The target is the CBM20 domain-containing protein from Entamoeba, or possibly one domain of it. The site is a patch of loops and neighboring strands where tryptophans sit among polar and charged side chains, and the binder is a nanobody. Every structure and binding effect described here comes from a computer model's assessment of the interface, not from measurement.

Target sequence: MVHIVFVIDYKTHPGQVIRVCGSSKELGNWTEGYTMTYKDGKCIAEVDISTIPFEYKFQVYNCDGHFVEQWESCENRLFILCKQADEIVIESVWNYPDGTKITAKRAKIVKSTIKKSCSQEFADL

Starting nanobody: QLQLVESGGGLVQAGGSMRLSCAASRNVNGYIVGWHRQAPGKQRELVAKIYDETTHYADSVKGRFTISRDNTKNTVYLQMNSLKVEDTAVYYCAANRPGSSDAYWGQGTQVTVSS

Folding the sequences together gives this model.
């Protein structure tokens, strides 16, 4: 399971939100969209995704009428996991997959070697 | 070219049930297939859609309508129970690839719910 942060720079009008949709169950398996939060001129969604690789795409959703106004016109985007990443930030440009920036963050989990050393010392005969 | 033909519409009393069928001219694996409806003077709205085993319903029909598919018959059904006068509309079948705005549409079937 990987923590994905989707970011897209899109200026919505009142009554609109951006949704990210995709092939994973967490993204609605193309039948539903994950609603993004508009913050500081950008749309952001944080999703833990279990199935990789996955496809995704952004859409403009009309909140008042409950319908998709517009999909991106590009091909469906593809994400393939880069190993050893705990968090992935995907910064997308509307209709321009070539402008996508992917930042991978890796948390090095170093359990205290003191705790392991204590257990190992007692296990040595 | 994918062709869609709706059937099963007609007149029904409020509280009644009706099943719509959407027959496709070929296999619709890999398509999202959905039902939309348009009442006079209103915008067309999504009712339900299905992709593989995943379904989605409009809030106004949840618990009353069930979408299903029979891949051996290339047919998608909409079972409509507890019908209301507000469900009166022309019902359209549509199919599209995931992430695509391009859709194939049927000609529609009229559903009229009388009180």
């Amino acid at each position: 399971m990987v923590h994905i942060v989707f970011v897209i720079d899109y200026k919505t009008h009142p009554g609109q939100v951006i949704r990210v949709c995709g092939s994973s169950k967490e993204l609605g398996n193309w039948t539903e969209g994950y609603t993004m939060t508009y913050k500081d001129g950008k749309c952001i969604a944080e999703v833990d995704i279990s199935t990789i690789p996955f496809e995704y795409k952004f859409q403009v959703y009309n909140c008042d009428g409950h319908f998709v106004e517009q999909w991106e016109s590009c091909e469906n985007r593809l994400f393939i996991l880069c190993k050893q990443a705990d968090e992935i930030v995907i910064e997308s440009v509307w209709n321009y997959p070539d402008g996508t920036k992917i930042t991978a963050k890796r948390a090095k989990i170093v359990k205290s070697t003191i705790k392991k050393s204590c257990s190992q010392e007692f296990a040595d005969l | 070219q994918l062709q869609l033909v709706e059937s099963g519409g007609g007149l029904v009393q409020a509280g009644g049930s009706m099943r719509l069928s959407c027959a496709a001219s070929r296999n619709v694996n890999g398509y999202i297939v959905g039902w939309h409806r348009q009442a006079p003077g209103k915008q067309r709205e999504l009712v339900a859609k299905i992709y593989d085993e995943t379904t989605h319903y409009a809030d106004s029909v949840k618990g009353r309508f069930t979408i299903s598919r029979d891949n051996t018959k290339n047919t998608v059904y909409l079972q409509m129970n507890s019908l209301k006068v507000e469900d009166t509309a022309v019902y359209y079948c549509a199919a599209n690839r995931p992430g695509s705005s391009d859709a194939y549409w049927g000609q529609g079937t009229q559903v009229t719910v009388s009180s």

Residues are numbered sequentially along each chain, not by an antibody scheme. At the start, binder I32 in CDR1, Y51 in CDR2 and P98 in CDR3 gather around target W30. Binder K49, T54 and H56 hydrogen bond to the same target loop, at T31, N29 and E32 respectively, while the backbones of P98 and G99 bond to target N76 and K57. Each round makes one mutation in the template, the best design so far.

What does S100R do in CDR3? It is predicted to be neutral, so the template keeps its serine. Both side chains only graze target W71, and the added length and positive charge bring no new contact.

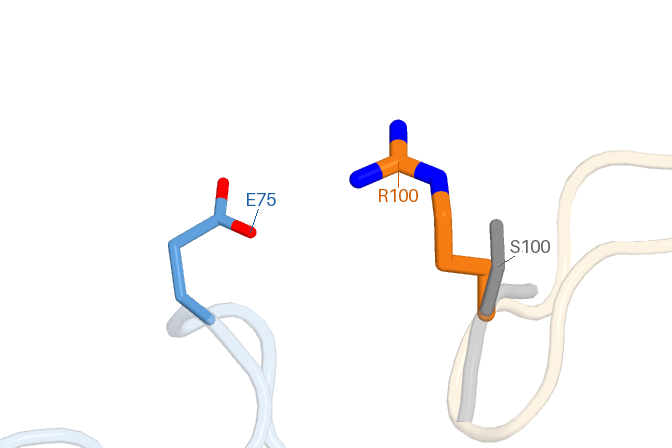
S100R near target E75, with the old side chain in gray, the new one in orange and the target in blue. Throughout, dashed lines are the polar contacts of just the one model drawn; some don't hold up in repeat predictions, and the text doesn't count them.

How does G99S fare next door? Predicted affinity decreases sharply. The glycine backbone hydrogen bonds to target K57, but with serine the nanobody cannot be placed reliably. Glycine takes up little room and allows unusual backbone angles, and the loop may need either property.

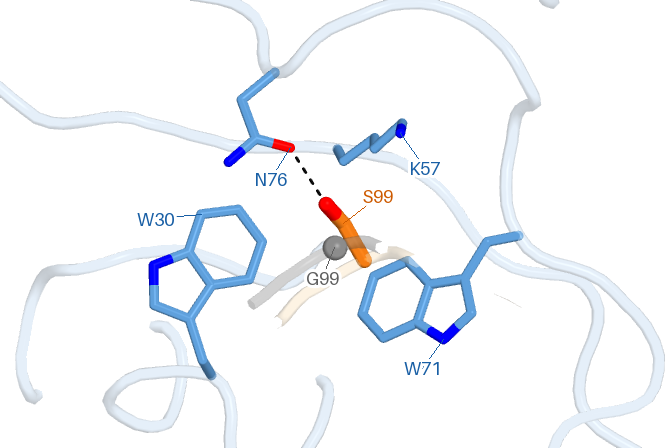
G99S with target W30, K57, W71 and N76.

What about Y51S in CDR2? This variant is predicted to bind much more weakly. The tyrosine rests against target N29 and W30, whereas the serine version has no dependable binding position. A small hydroxyl side chain probably cannot replace the broad surface of an aromatic ring.

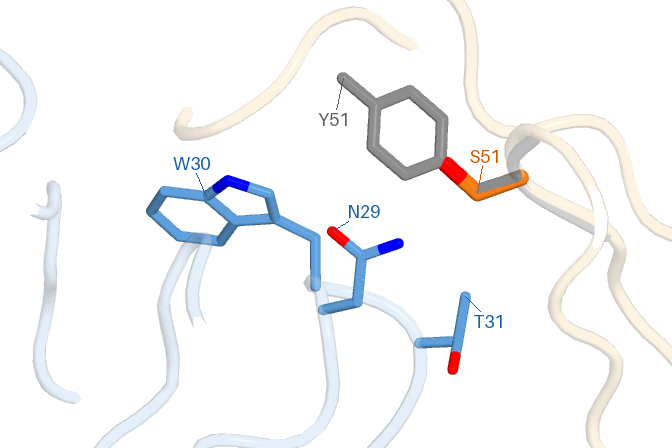
Y51S laid onto the template's pose, with target N29, W30 and T31.

What happens with the hydrophobic mutation S100L? The predicted effect is strongly negative. Serine's faint contact with target W71 gives way to an uncertain complex, and so slight a contact does not explain so large a drop.

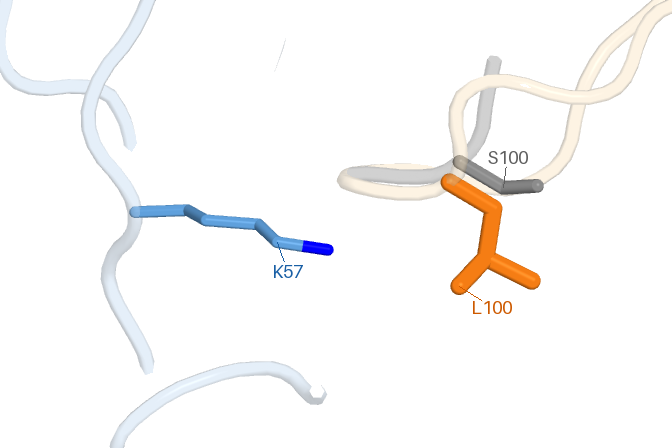
S100L with target K57.

How does G99D, an acid near target K57, turn out? It is computed to be highly unfavorable. Aspartate can pair with lysine in principle, but the template's bond to K57 uses the backbone, and the variant yields no trustworthy arrangement. As with serine, having a side chain at all may be the problem.

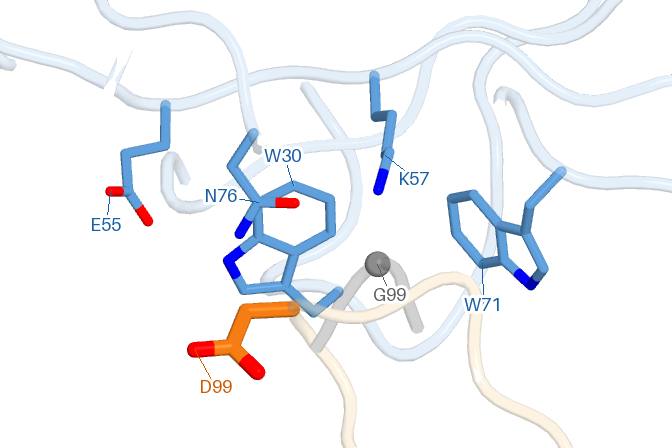
G99D with target W30, E55, K57, W71 and N76.

What does S101N do, further along CDR3? Predicted affinity increases, and this design becomes the template. Serine hardly reaches target W71, while asparagine lies against it and hydrogen bonds to its backbone. The somewhat longer amide side chain seems to span the gap and give that backbone a polar partner.

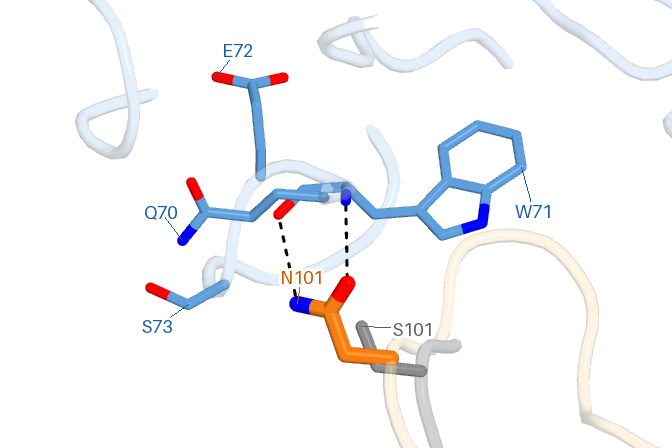
S101N with target Q70, W71, E72 and S73.

With N101 in place, what comes of S100E? The nanobody is predicted to bind more weakly, so S100 stays. Glutamate skims target W71 just as serine does, leaving the cause unclear. Repulsion from the target's acidic residues is one possibility.

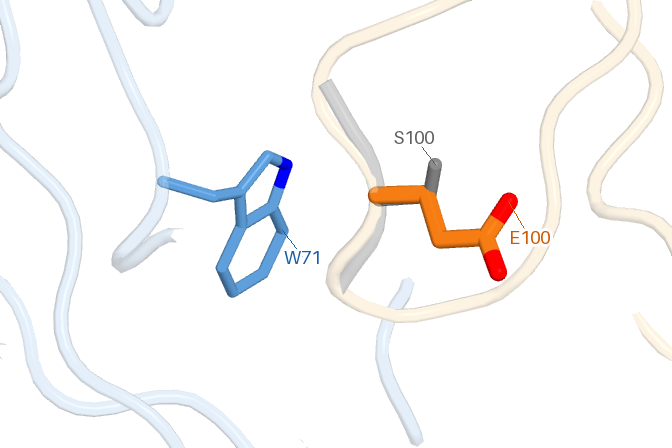
S100E with target W71.

And S100V? It is predicted to be severely deleterious. The light touch on target W71 is replaced by a complex too uncertain to interpret. Both valine and leucine fare badly, which suggests that this position prefers a polar residue, perhaps because it faces water.

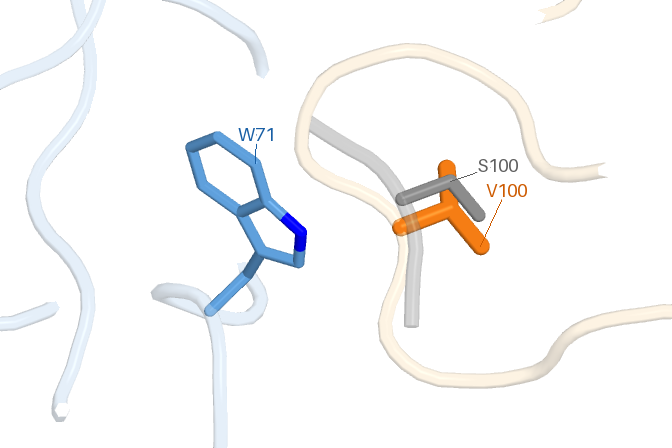
S100V with target W71.

What is the effect of P98W? Predicted affinity decreases steeply. Proline nestles against target W30 and its backbone bonds to target N76, while the tryptophan variant finds no convincing fit. The compact proline ring probably both suits the space and holds CDR3 in shape.

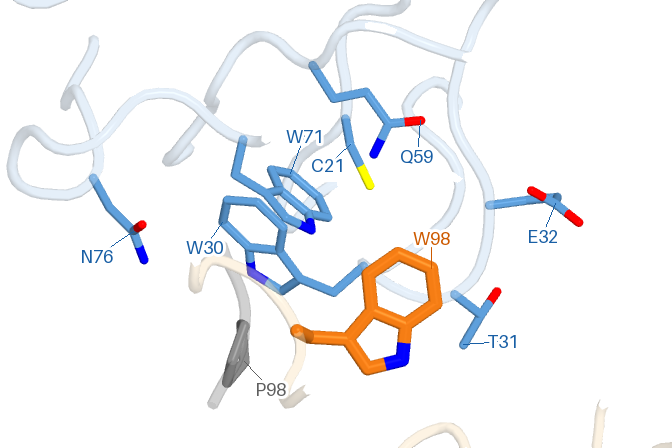
P98W with nearby target residues, including W30, W71 and N76.

How does the flexible side chain of G99M fare? The predicted effect is large and negative. Methionine keeps the backbone bond to target K57 and adds packing against target W30 and W71. Elsewhere, binder H36 and R44 meet target F67, and binder L46 forms a backbone hydrogen bond with target G65. However, binder I32 loses target W30, and binder Y51 loses both N29 and W30. The nanobody appears to shift, trading its original hold for contacts that are worth less.

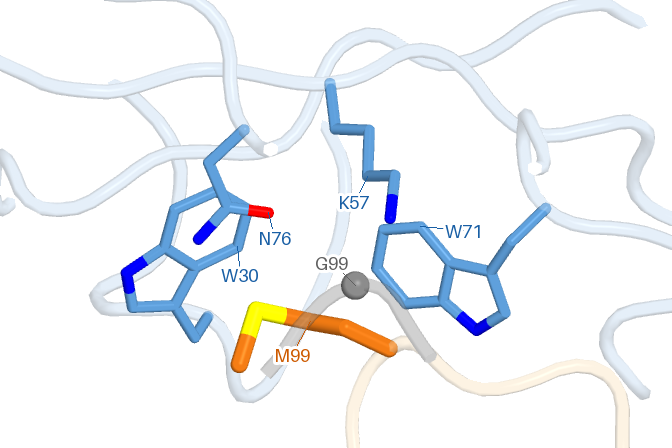
G99M with target W30, K57, W71 and N76.

What if N101F puts an aromatic ring beside target W71? The variant is predicted to bind far more weakly. Asparagine both touches W71 and bonds to its backbone, but with phenylalanine no clear binding mode emerges. The ring cannot make that hydrogen bond and may also be too bulky.

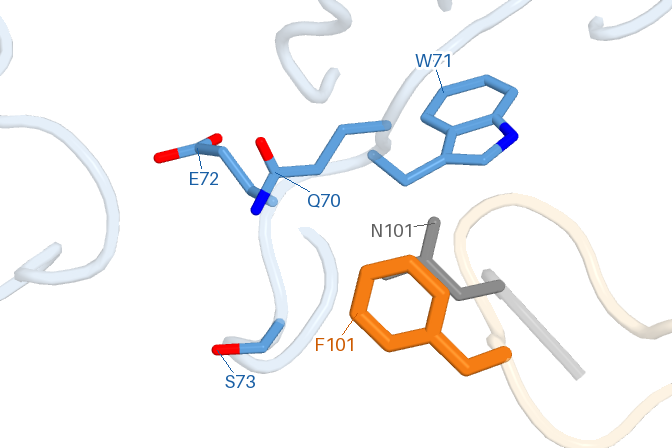
N101F with target Q70, W71, E72 and S73.

Over in CDR1, what does I32V do? It is predicted to be beneficial, and V32 joins N101 in the template. Isoleucine presses on target W30, whereas valine, one carbon smaller, only brushes it. The contacts do not explain the gain, though a smaller residue may let its neighbors settle more comfortably around W30.

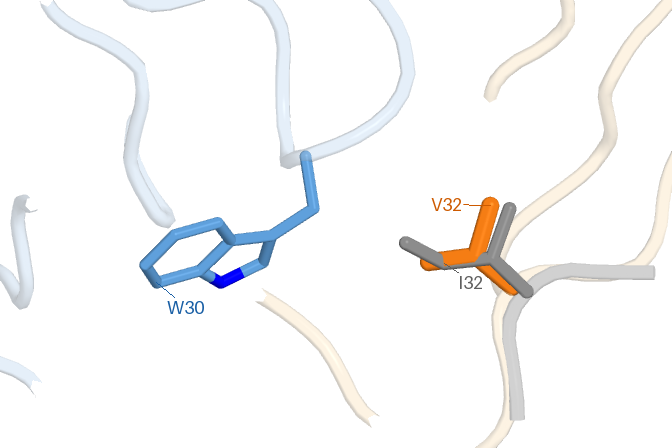
I32V with target W30.

How does this template respond to G99K? The mutation is computed to be very unfavorable. Where glycine bonds through its backbone to target K57, lysine leaves the complex poorly defined. Like charges could repel, but neutral and acidic replacements also do badly, so space or backbone shape is the likelier cause.

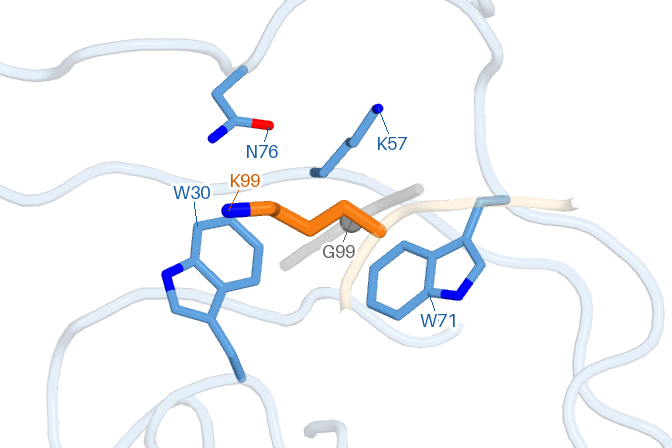
G99K with target W30, K57, W71 and N76.

What about N29D in the nanobody's own CDR1? Predicted affinity is essentially unchanged, and the template keeps asparagine. Neither residue makes lasting contact with the target, which probably explains why the new charge matters so little.

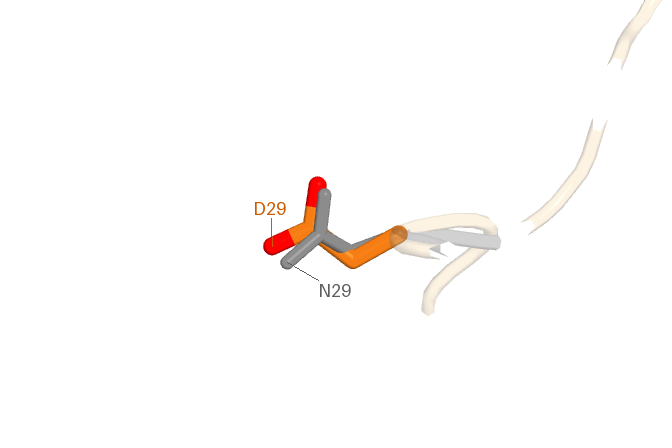
Binder mutation N29D, with no target residue close enough to be drawn.

What follows from T54A in CDR2? It is predicted to be neutral and is not carried forward. Threonine hydrogen bonds to target N29 and sits against N29 and T31. Alanine retains only the packing on N29, and binder Y51 also loses touch with that residue. These contacts seem to add little, perhaps because water can satisfy the same polar groups.

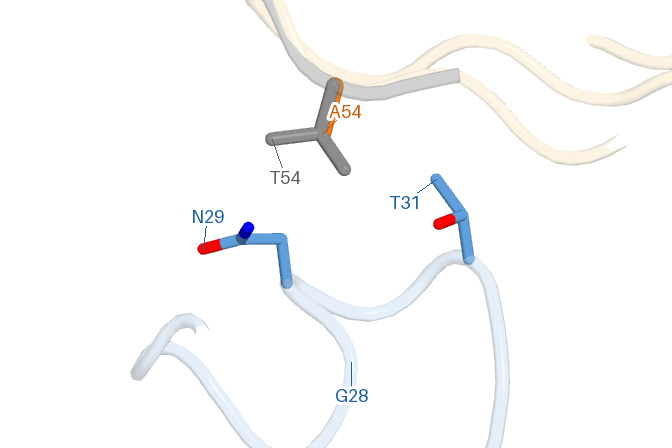
T54A with target G28, N29 and T31.

How does the longer, polar side chain of V32Q do? Predicted affinity decreases greatly. Valine scarcely meets target W30, while glutamine leans on it and bonds to its backbone. Binder K49 also regains a hydrogen bond to the target T31 backbone that the template lacks. These additions do not account for the loss, which may reflect crowding or the cost of partly burying an amide.

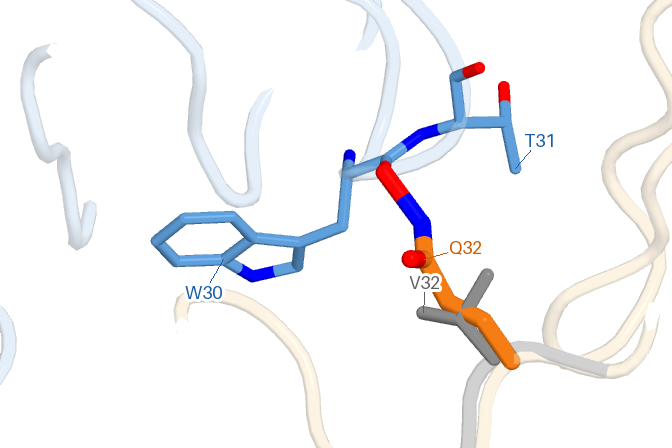
V32Q with target W30 and T31.

What does G99W do near the target's tryptophans? It is predicted to be strongly deleterious, so glycine stays. The template has its backbone bond to target K57, but the variant has no credible placement. This fits the inference that the position has little tolerance for any side chain.

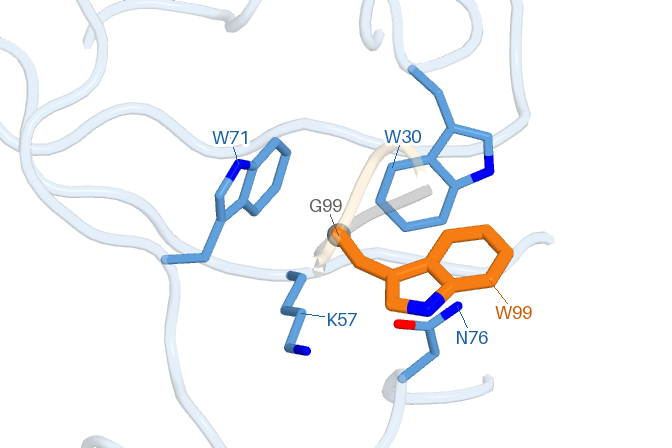
G99W with target W30, K57, W71 and N76.

The best design overall carries I32V and S101N, and it is predicted to bind much more tightly than the starting nanobody, with a confidently modelled interface.

Final nanobody: QLQLVESGGGLVQAGGSMRLSCAASRNVNGYVVGWHRQAPGKQRELVAKIYDETTHYADSVKGRFTISRDNTKNTVYLQMNSLKVEDTAVYYCAANRPGSNDAYWGQGTQVTVSS

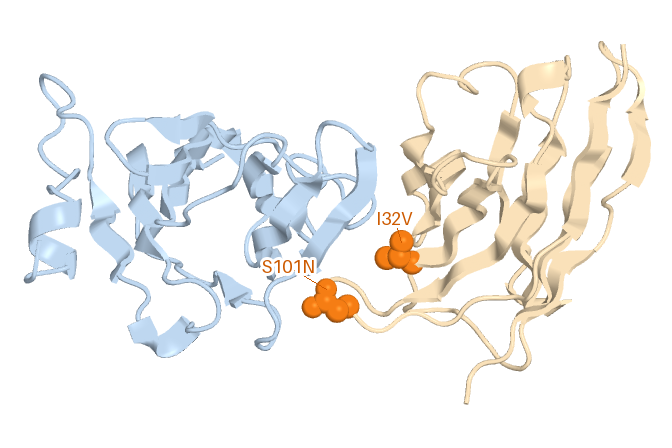
The whole final complex, with the target in pale blue, the binder in pale orange and the side chains changed by I32V and S101N as orange spheres.

For this target, the predictions favor a binder that holds target W30 with an aromatic Y51 and a compact P98, and that uses its CDR3 backbone at P98 and G99 to bond to target N76 and K57. They favor glycine at binder position 99 over every replacement tried, asparagine at 101 to reach the backbone of target W71, and a small hydrophobic valine at 32. Binder K49 and H56 contact the target's T31 and E32 stretch but are untested, while position 54 accepts threonine or alanine and position 100 accepts serine or arginine.

The predictions argue against shrinking binder Y51 to serine, placing large aromatics at 98 or 101, putting glutamine at 32, and using hydrophobic or acidic residues at 100. Extra contacts alone are a poor guide, since G99M and V32Q both add them and lose predicted affinity. The favored changes are small adjustments in side-chain reach that preserve the fit of Y51, P98 and G99.